Shaping a nanobody against PqqD

The target is coenzyme PQQ synthesis protein D (PqqD) from Sphingomonadaceae, a small protein involved in making the cofactor pyrroloquinoline quinone. The modelled binding site combines strands, a short loop and neighbouring helices.

Target sequence: MIVRKQGDWLTASVGDEVLMMSADHGTYVGLNAVGARIWTLLDEIDDREDLCARLCEEFTVTPEVCAREVTMFLDALAAQGAIISEPSGGRSP

Starting nanobody (VHH), 115 residues: QLQLVESGGGLVQAGGSMRLSCAASRNIRLYILGWHRQAPGKQRELVAKIVYDETNYADSVKGRFTISRDNTKNTVYLQMNSLKVEDTAVYYCAARQPGFSREYWGQGTQVTVSS

This is the structural model for those sequences.
């Protein structure tokens, strides 16, 4: 699964958390420390499985818990219009 | 926005049972759902939480309380058995999504356990 940021979001750091605002729609989203870290990592990592692997290294969590919560977070971000997800499966001839 | 409405509270005798319900205004599949309680003069405490089918409980309620959910009805439940006077509190339904700061809370339902 390939994940990319989308939309014009203004961000501000508050400690280890992030406040995101959509300039176009006037909505805002607060990310806690883990969500803020995932948001930063999306600038480096676009594969969901690689993202989970990095987060398991940075946080002491099982791979199953990590995959579940990352999936829940990314699906919620997509619902806010902050990311888009695409299949990573290769069908390239 | 997610709205949560608790129901099912009231007066119950010690040793009795009661089921609380929390109706959500939208799909709850992607939420960590929980029940908290606040007894008079005490801080609010987590009682139970559920993430998909994985549950966790406070030590004081293990074996007596069961959290469950029905995603088709957007409802989370707390089954409380073997109730004690010490379980008397306002019970709150709560929801959050992993990674987000926003927490959603119901207005609470009173549970009173009489001896």
């Amino acid at each position: 699964m390939i994940v990319r940021k989308q939309g014009d979001w203004l961000t501000a750091s508050v400690g280890d958390e992030v406040l995101m605002m959509s300039a176009d729609h006037g909505t805002y989203v607060g990310l806690n420390a883990v969500g803020a870290r995932i948001w930063t990592l999306l600038d480096e990592i676009d594969d969901r499985e690689d993202l989970c692997a990095r987060l398991c290294e940075e946080f002491t969590v099982t791979p199953e818990v990590c995959a579940r919560e990352v999936t829940m977070f990314l699906d919620a971000l997509a619902a806010q219009g902050a990311i888009i997800s695409e299949p990573s499966g290769g069908r390239s001839p | 926005q997610l709205q949560l409405v608790e129901s099912g509270g009231g007066l119950v005798q010690a040793g009795g049972s009661m089921r609380l319900s929390c109706a959500a205004s939208r799909n709850i599949r992607l939420y960590i759902l929980g029940w908290h309680r606040q007894a008079p003069g005490k801080q609010r405490e987590l009682v139970a939480k559920i993430v998909y089918d994985e549950t966790n409980y406070a030590d004081s309620v293990k074996g007596r309380f069961t959290i469950s959910r029905d995603n088709t009805k957007n409802t989370v439940y707390l089954q409380m058995n073997s109730l004690k006077v010490e379980d008397t509190a306002v019970y709150y339904c709560a929801a959050r999504q992993p990674g987000f700061s926003r927490e959603y809370w119901g207005q609470g339902t009173q549970v009173t356990v009489s001896s």

On the target, E17 and V29 to L31 lie in strands and N32 in the loop, while V34, G35, I38 and the site residues from R68 to A79 are helical. Numbering runs sequentially along each chain and follows no antibody scheme.

Each step mutates the best nanobody so far, called the parent. All structures and outcomes are computed rather than measured, and changes in binding reflect how a structure prediction model rates each variant's interface.

1. L30->W enlarges a CDR1 leucine that rests against target M72 and D75. The variant ranks worse, so the parent stays. The tryptophan keeps the D75 contact but loses M72, which suggests that a broad, rigid ring fits this part of the helix less well than leucine does.

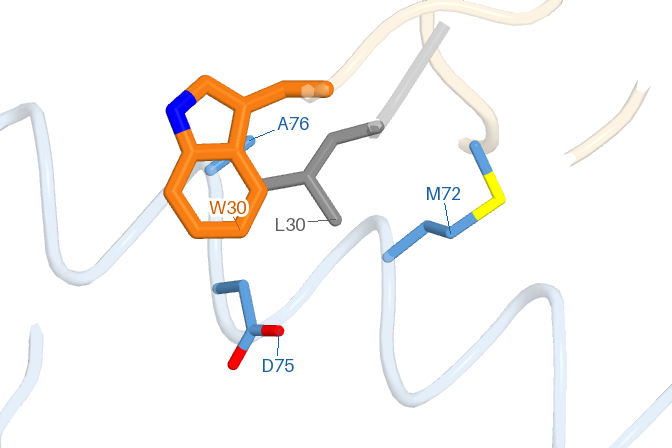
L30->W beside target M72, D75 and A76, with the old side chain in gray, the new one in orange and target residues in blue. Only one of the repeated predictions is pictured each time, with dashes for its possible hydrogen bonds; the discussion ignores those that don't recur across predictions.

2. F100->W + R102->Q changes CDR3, where F100 sits among target V29, L31, F73, A76 and L77 and hydrogen-bonds through its backbone to N32. Binder R102 has no stable contact. The pair is predicted to be strongly deleterious and is dropped. The model cannot place this nanobody reliably; tryptophan may crowd the hydrophobic patch, but this step cannot separate the mutations.

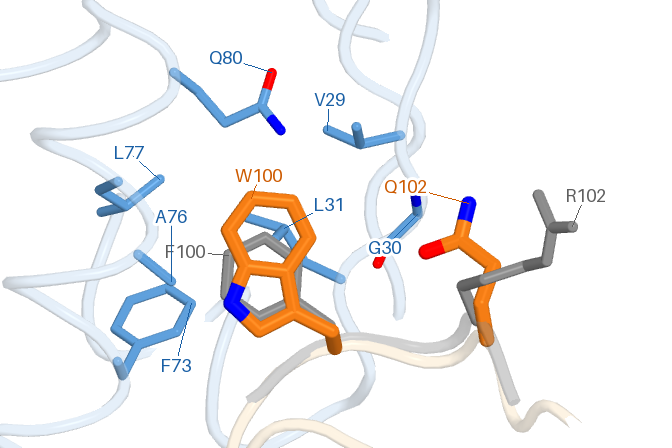
F100->W + R102->Q, with target V29, L31, F73, A76 and L77.

3. G99->Q adds a side chain to a CDR3 glycine whose backbone hydrogen-bonds to that of target N32. Predicted affinity is much lower, and glycine stays. No dependable complex emerges, but one possibility is that glutamine's polar amide is poorly accommodated near target V34 and F73.

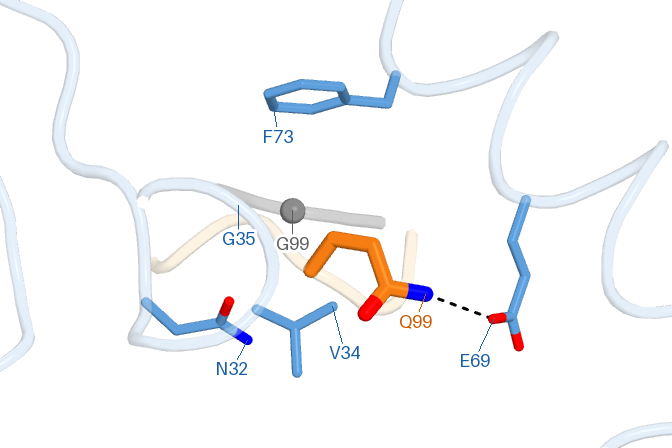
G99->Q near target N32, V34, G35, E69 and F73.

4. P98->N + F100->Y replaces the CDR3 proline lying against target E69 and M72, and adds a hydroxyl to the ring in the V29, L31 and F73 patch. The variant ranks far worse and is discarded. Its binding geometry is uncertain. Losing proline's rigidity or burying a hydroxyl could each be costly.

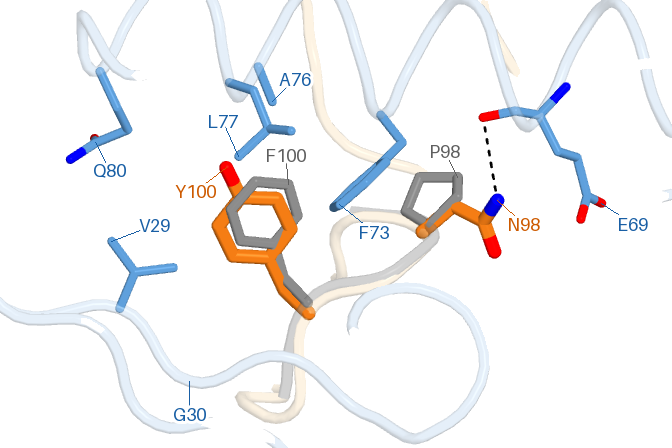
P98->N + F100->Y, with target V29, E69, F73, A76 and L77.

5. D53->E + S101->T pairs two conservative mutations. D53 in CDR2 makes no lasting contact, while S101 in CDR3 hydrogen-bonds to target E17 and the backbone of G30, L31 and N32. The result is predicted to be neutral, and the parent is retained. Binder E53 remains unengaged. T101 hydrogen-bonds only to target G30 but packs along G30 to N32, and binder F100 loses its bond to N32. Added packing may offset the lost bonds.

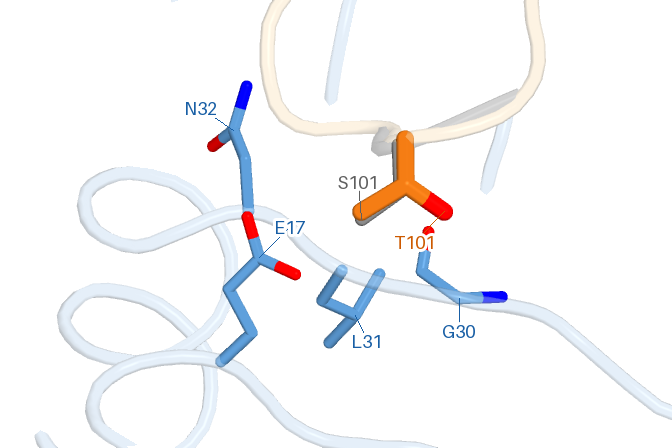
S101->T alongside target E17, G30, L31 and N32.

6. F100->W, on its own, enlarges the CDR3 ring that touches target V29, L31, F73, A76 and L77. Predicted affinity falls sharply, and the mutation is rejected. Again the nanobody has no reliable placement. Tryptophan alone is therefore enough to produce a loss like that in step 2, probably because it is too bulky for the space between strand and helix.

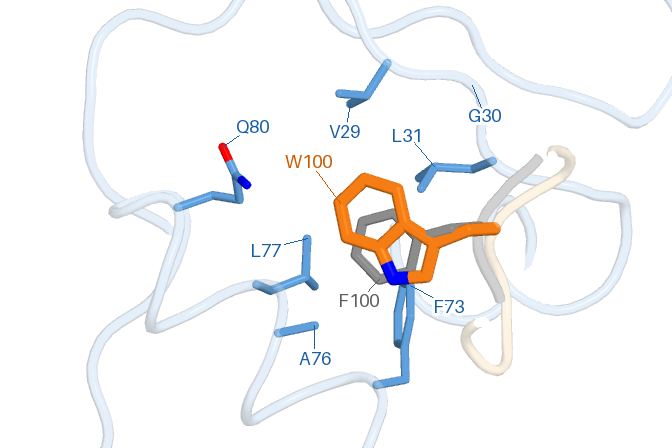
F100->W among target V29, L31, F73, A76 and L77.

7. G99->F + F100->M alters adjacent CDR3 residues: the glycine that meets only the backbone of target N32, and the phenylalanine in the hydrophobic patch. The pair is predicted to be beneficial and becomes the parent. F99 keeps the backbone bond and reaches target V34, I38, E69, V70 and F73, while M100 covers a smaller patch of V29, F73 and L77 and lacks the old bond to N32. Filling the largely nonpolar space between the helices plausibly drives the gain, though flexible methionine may be needed to make room.

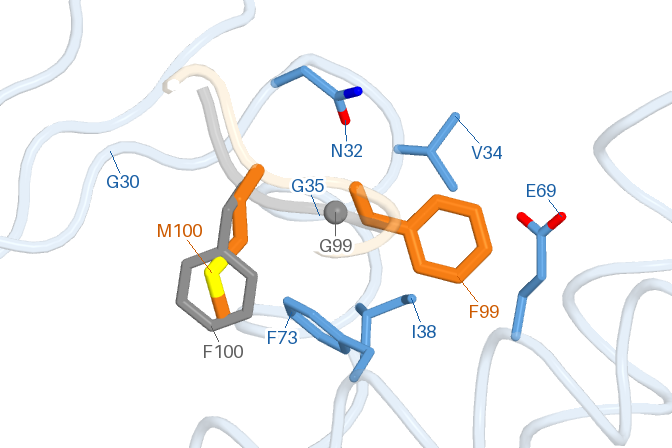
G99->F + F100->M, with target N32, V34, I38, E69 and F73.

8. E54->Y replaces a CDR2 glutamate that lies against target R68 and forms a salt bridge with it. The variant ranks better and is carried forward. Tyrosine still packs against R68, and binder K49 gains a salt bridge to target E69. An aromatic face suits arginine's flat, charged end, and removing the glutamate may also free K49 for its new partner.

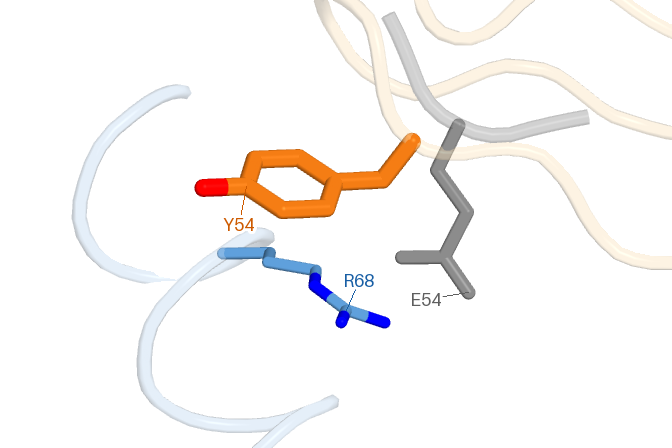
E54->Y next to target R68.

9. N56->T + Q97->L changes a CDR2 residue with no persistent contact and a CDR3 glutamine that just grazes target A76. Predicted affinity is much lower, so neither is kept. T56 stays out of the interface, and L97 now packs against A76. These contacts do not explain the loss.

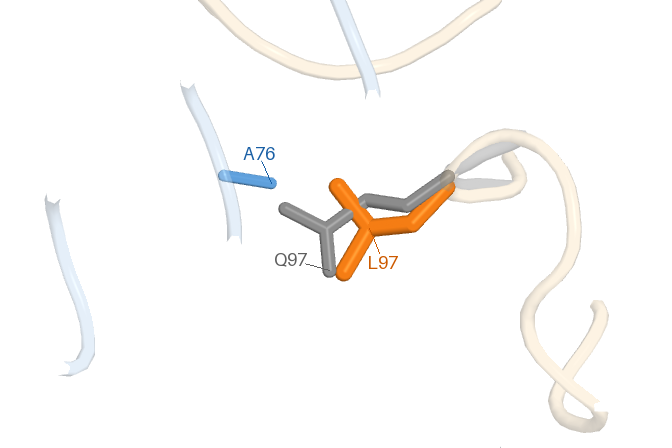
Q97->L next to target A76.

10. Y31->W + F99->Y enlarges a CDR1 tyrosine that brushes target M72 and adds a hydroxyl to the CDR3 ring seated among V34, I38, E69, V70 and F73. The variant ranks far worse and is set aside. The model finds no convincing complex. A hydroxyl buried without a hydrogen-bond partner would be unfavorable, but the tryptophan could also be responsible.

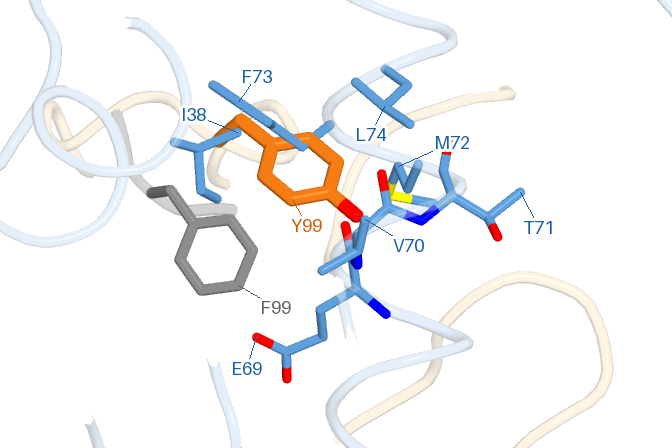
F99->Y, overlaid on the parent's pose, with target I38, E69, V70 and F73.

11. Y52->R + M100->Y replaces a CDR2 tyrosine, which in this parent touches target M72 and hydrogen-bonds to D75, and the CDR3 methionine against V29, F73 and L77. The pair is predicted to be deleterious, and the parent stands. R52 lies on target R68 and M72 without bonding to D75, while Y100 gains L31 and A76 but loses L77. Elsewhere, binder L30 gains target A76 and binder F99 gains G35, but the K49 salt bridge and a contact between binder P98 and target F73 disappear. The lost polar interactions may outweigh the new packing.

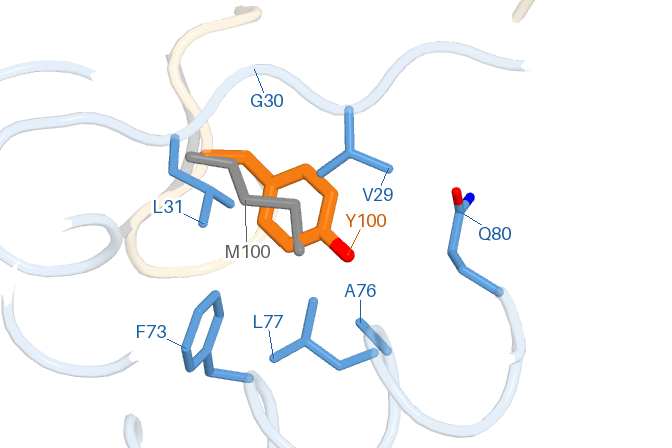
M100->Y among target V29, L31, F73, A76 and L77.

12. V51->L + Y54->F lengthens a CDR2 valine touching target R68 and M72 and removes the hydroxyl from the ring on R68. Predicted affinity is higher, making this the new parent. L51 reaches target E69 as well as R68 and M72, and F54 stays on R68. The K49 salt bridge is lost, as are contacts from binder I32 to target E69 and binder P98 to target F73. Better nonpolar coverage of the helix may compensate, although neither mutation can be credited alone.

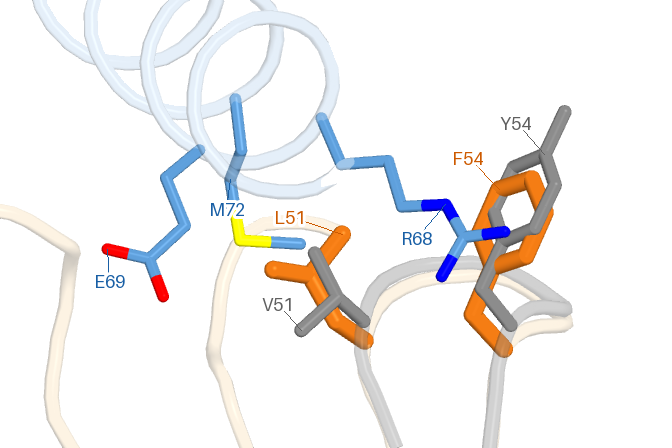
V51->L + Y54->F against target R68, E69 and M72.

13. Y52->A strips away the CDR2 ring that rests on target M72 and hydrogen-bonds to D75. The mutation is predicted to be strongly deleterious, so tyrosine stays. Alanine touches only target R68. Because this is a single mutation, it points to a substantial role for the tyrosine's packing, its hydrogen bond or both.

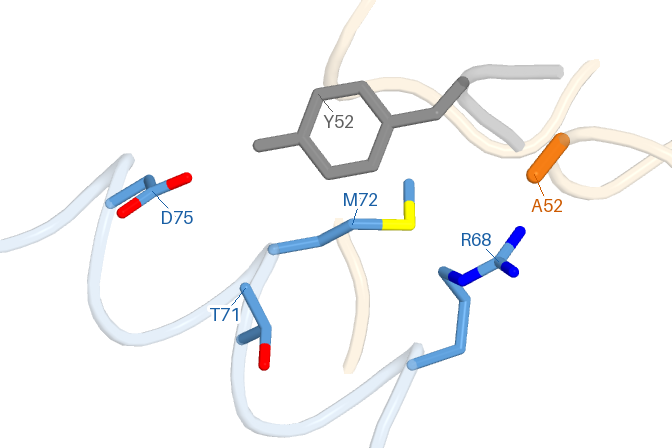
Y52->A near target R68, T71, M72 and D75.

14. P98->H replaces the CDR3 proline that contacts target E69 and M72. The variant ranks far worse and is not kept. There is no trustworthy pose to inspect. As the asparagine variant in step 4 also suggests, proline may hold the loop in the shape that presents its neighbours to the target.

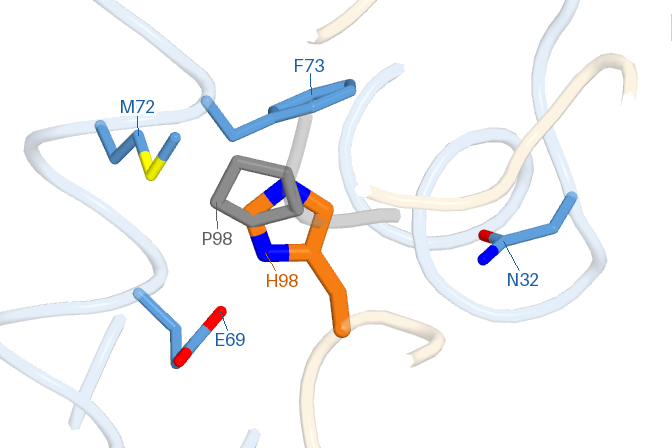
P98->H, with target N32, E69, M72 and F73.

15. L30->T + Y52->N puts smaller polar residues in place of the CDR1 leucine on target D75 and the CDR2 tyrosine spanning M72 and D75. Predicted affinity drops steeply, leaving the parent unchanged. T30 contacts target D75 and A76, and binder R29 gains a salt bridge to D75, but N52 hardly reaches M72. Losing the tyrosine is the likely cause, given step 13, though threonine may contribute.

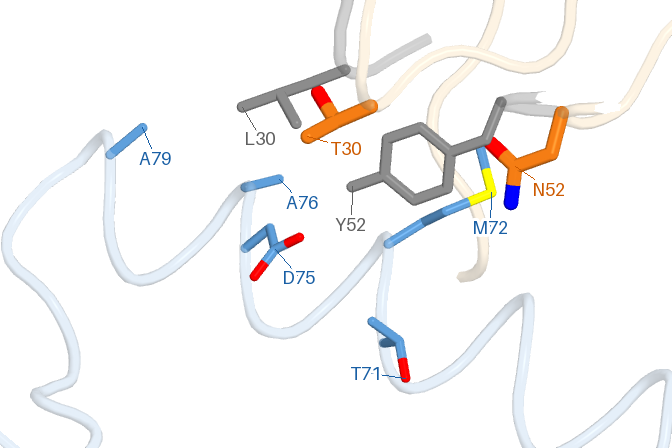
L30->T + Y52->N beside target M72, D75, A76 and A79.

16. L51->Y + R102->W introduces aromatic rings at the CDR2 leucine against target R68, E69 and M72 and at a CDR3 arginine with no regular partner. The variant ranks far worse and is dropped. Its placement is unresolved. Tyrosine may be too large where valine and leucine fit, or tryptophan may disturb CDR3.

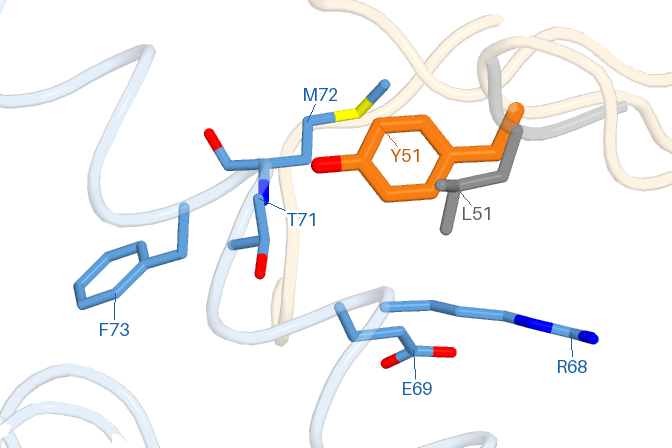
L51->Y, superimposed on the parent's pose, with target R68, E69 and M72.

17. Y31->W + F54->N changes the CDR1 tyrosine that lightly touches target M72 and the CDR2 ring lying on R68. The pair is predicted to be strongly deleterious, and the parent remains. The model again settles on no clear complex. Y31->W is shared with step 10, which makes it a suspect, but it is never tested alone, and losing the ring on R68 could also matter.

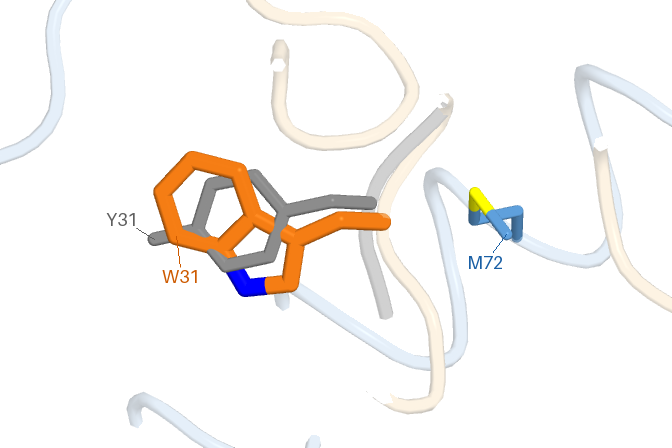
Y31->W, overlaid on the parent's pose, beside target M72.

The best design is the one from step 12, which ranks far better than the start and has a confidently predicted interface. Relative to the starting nanobody, it carries V51->L + E54->F + G99->F + F100->M.

Final sequence: QLQLVESGGGLVQAGGSMRLSCAASRNIRLYILGWHRQAPGKQRELVAKILYDFTNYADSVKGRFTISRDNTKNTVYLQMNSLKVEDTAVYYCAARQPFMSREYWGQGTQVTVSS

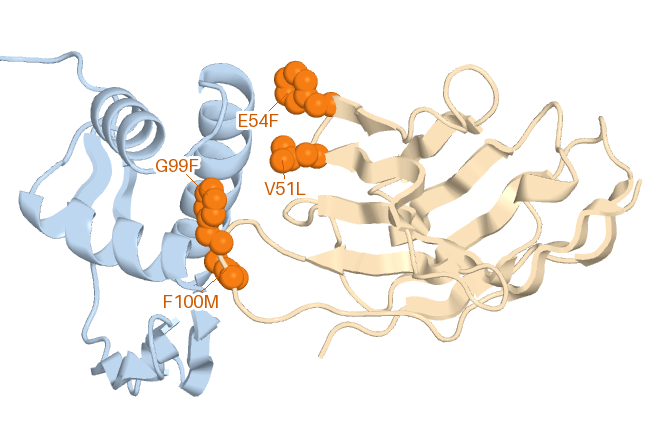
The final complex, with PqqD in pale blue, the nanobody in pale orange and side chains that differ from the start as orange spheres.

The predictions favor a binder whose CDR3 combines hydrophobic packing with hydrogen bonds to the target's backbone. Binder F99 fills the space around target V34, I38, V70 and F73, paired with a flexible M100 against V29, F73 and L77. On either side, binder P98 rests on target E69 and M72, and binder S101 bonds to target E17 and the G30 to N32 backbone. Threonine appears tolerated in place of that serine.

Along the helix, the predictions favor a medium aliphatic side chain at binder position 51, a tyrosine at 52 to span target M72 and D75, and an aromatic ring at 54 against target R68. Leucine remains the preferred residue of those tried at binder position 30.

Single mutations argue against tryptophan at binder positions 30 and 100, glutamine at 99, histidine at 98 and alanine at 52. The case against tryptophan at 31 and tyrosine at 51, 99 or 100 is less certain, since it rests on paired mutations. Salt bridges seem to count for less here than well-fitted packing, as the best-ranked design does without them.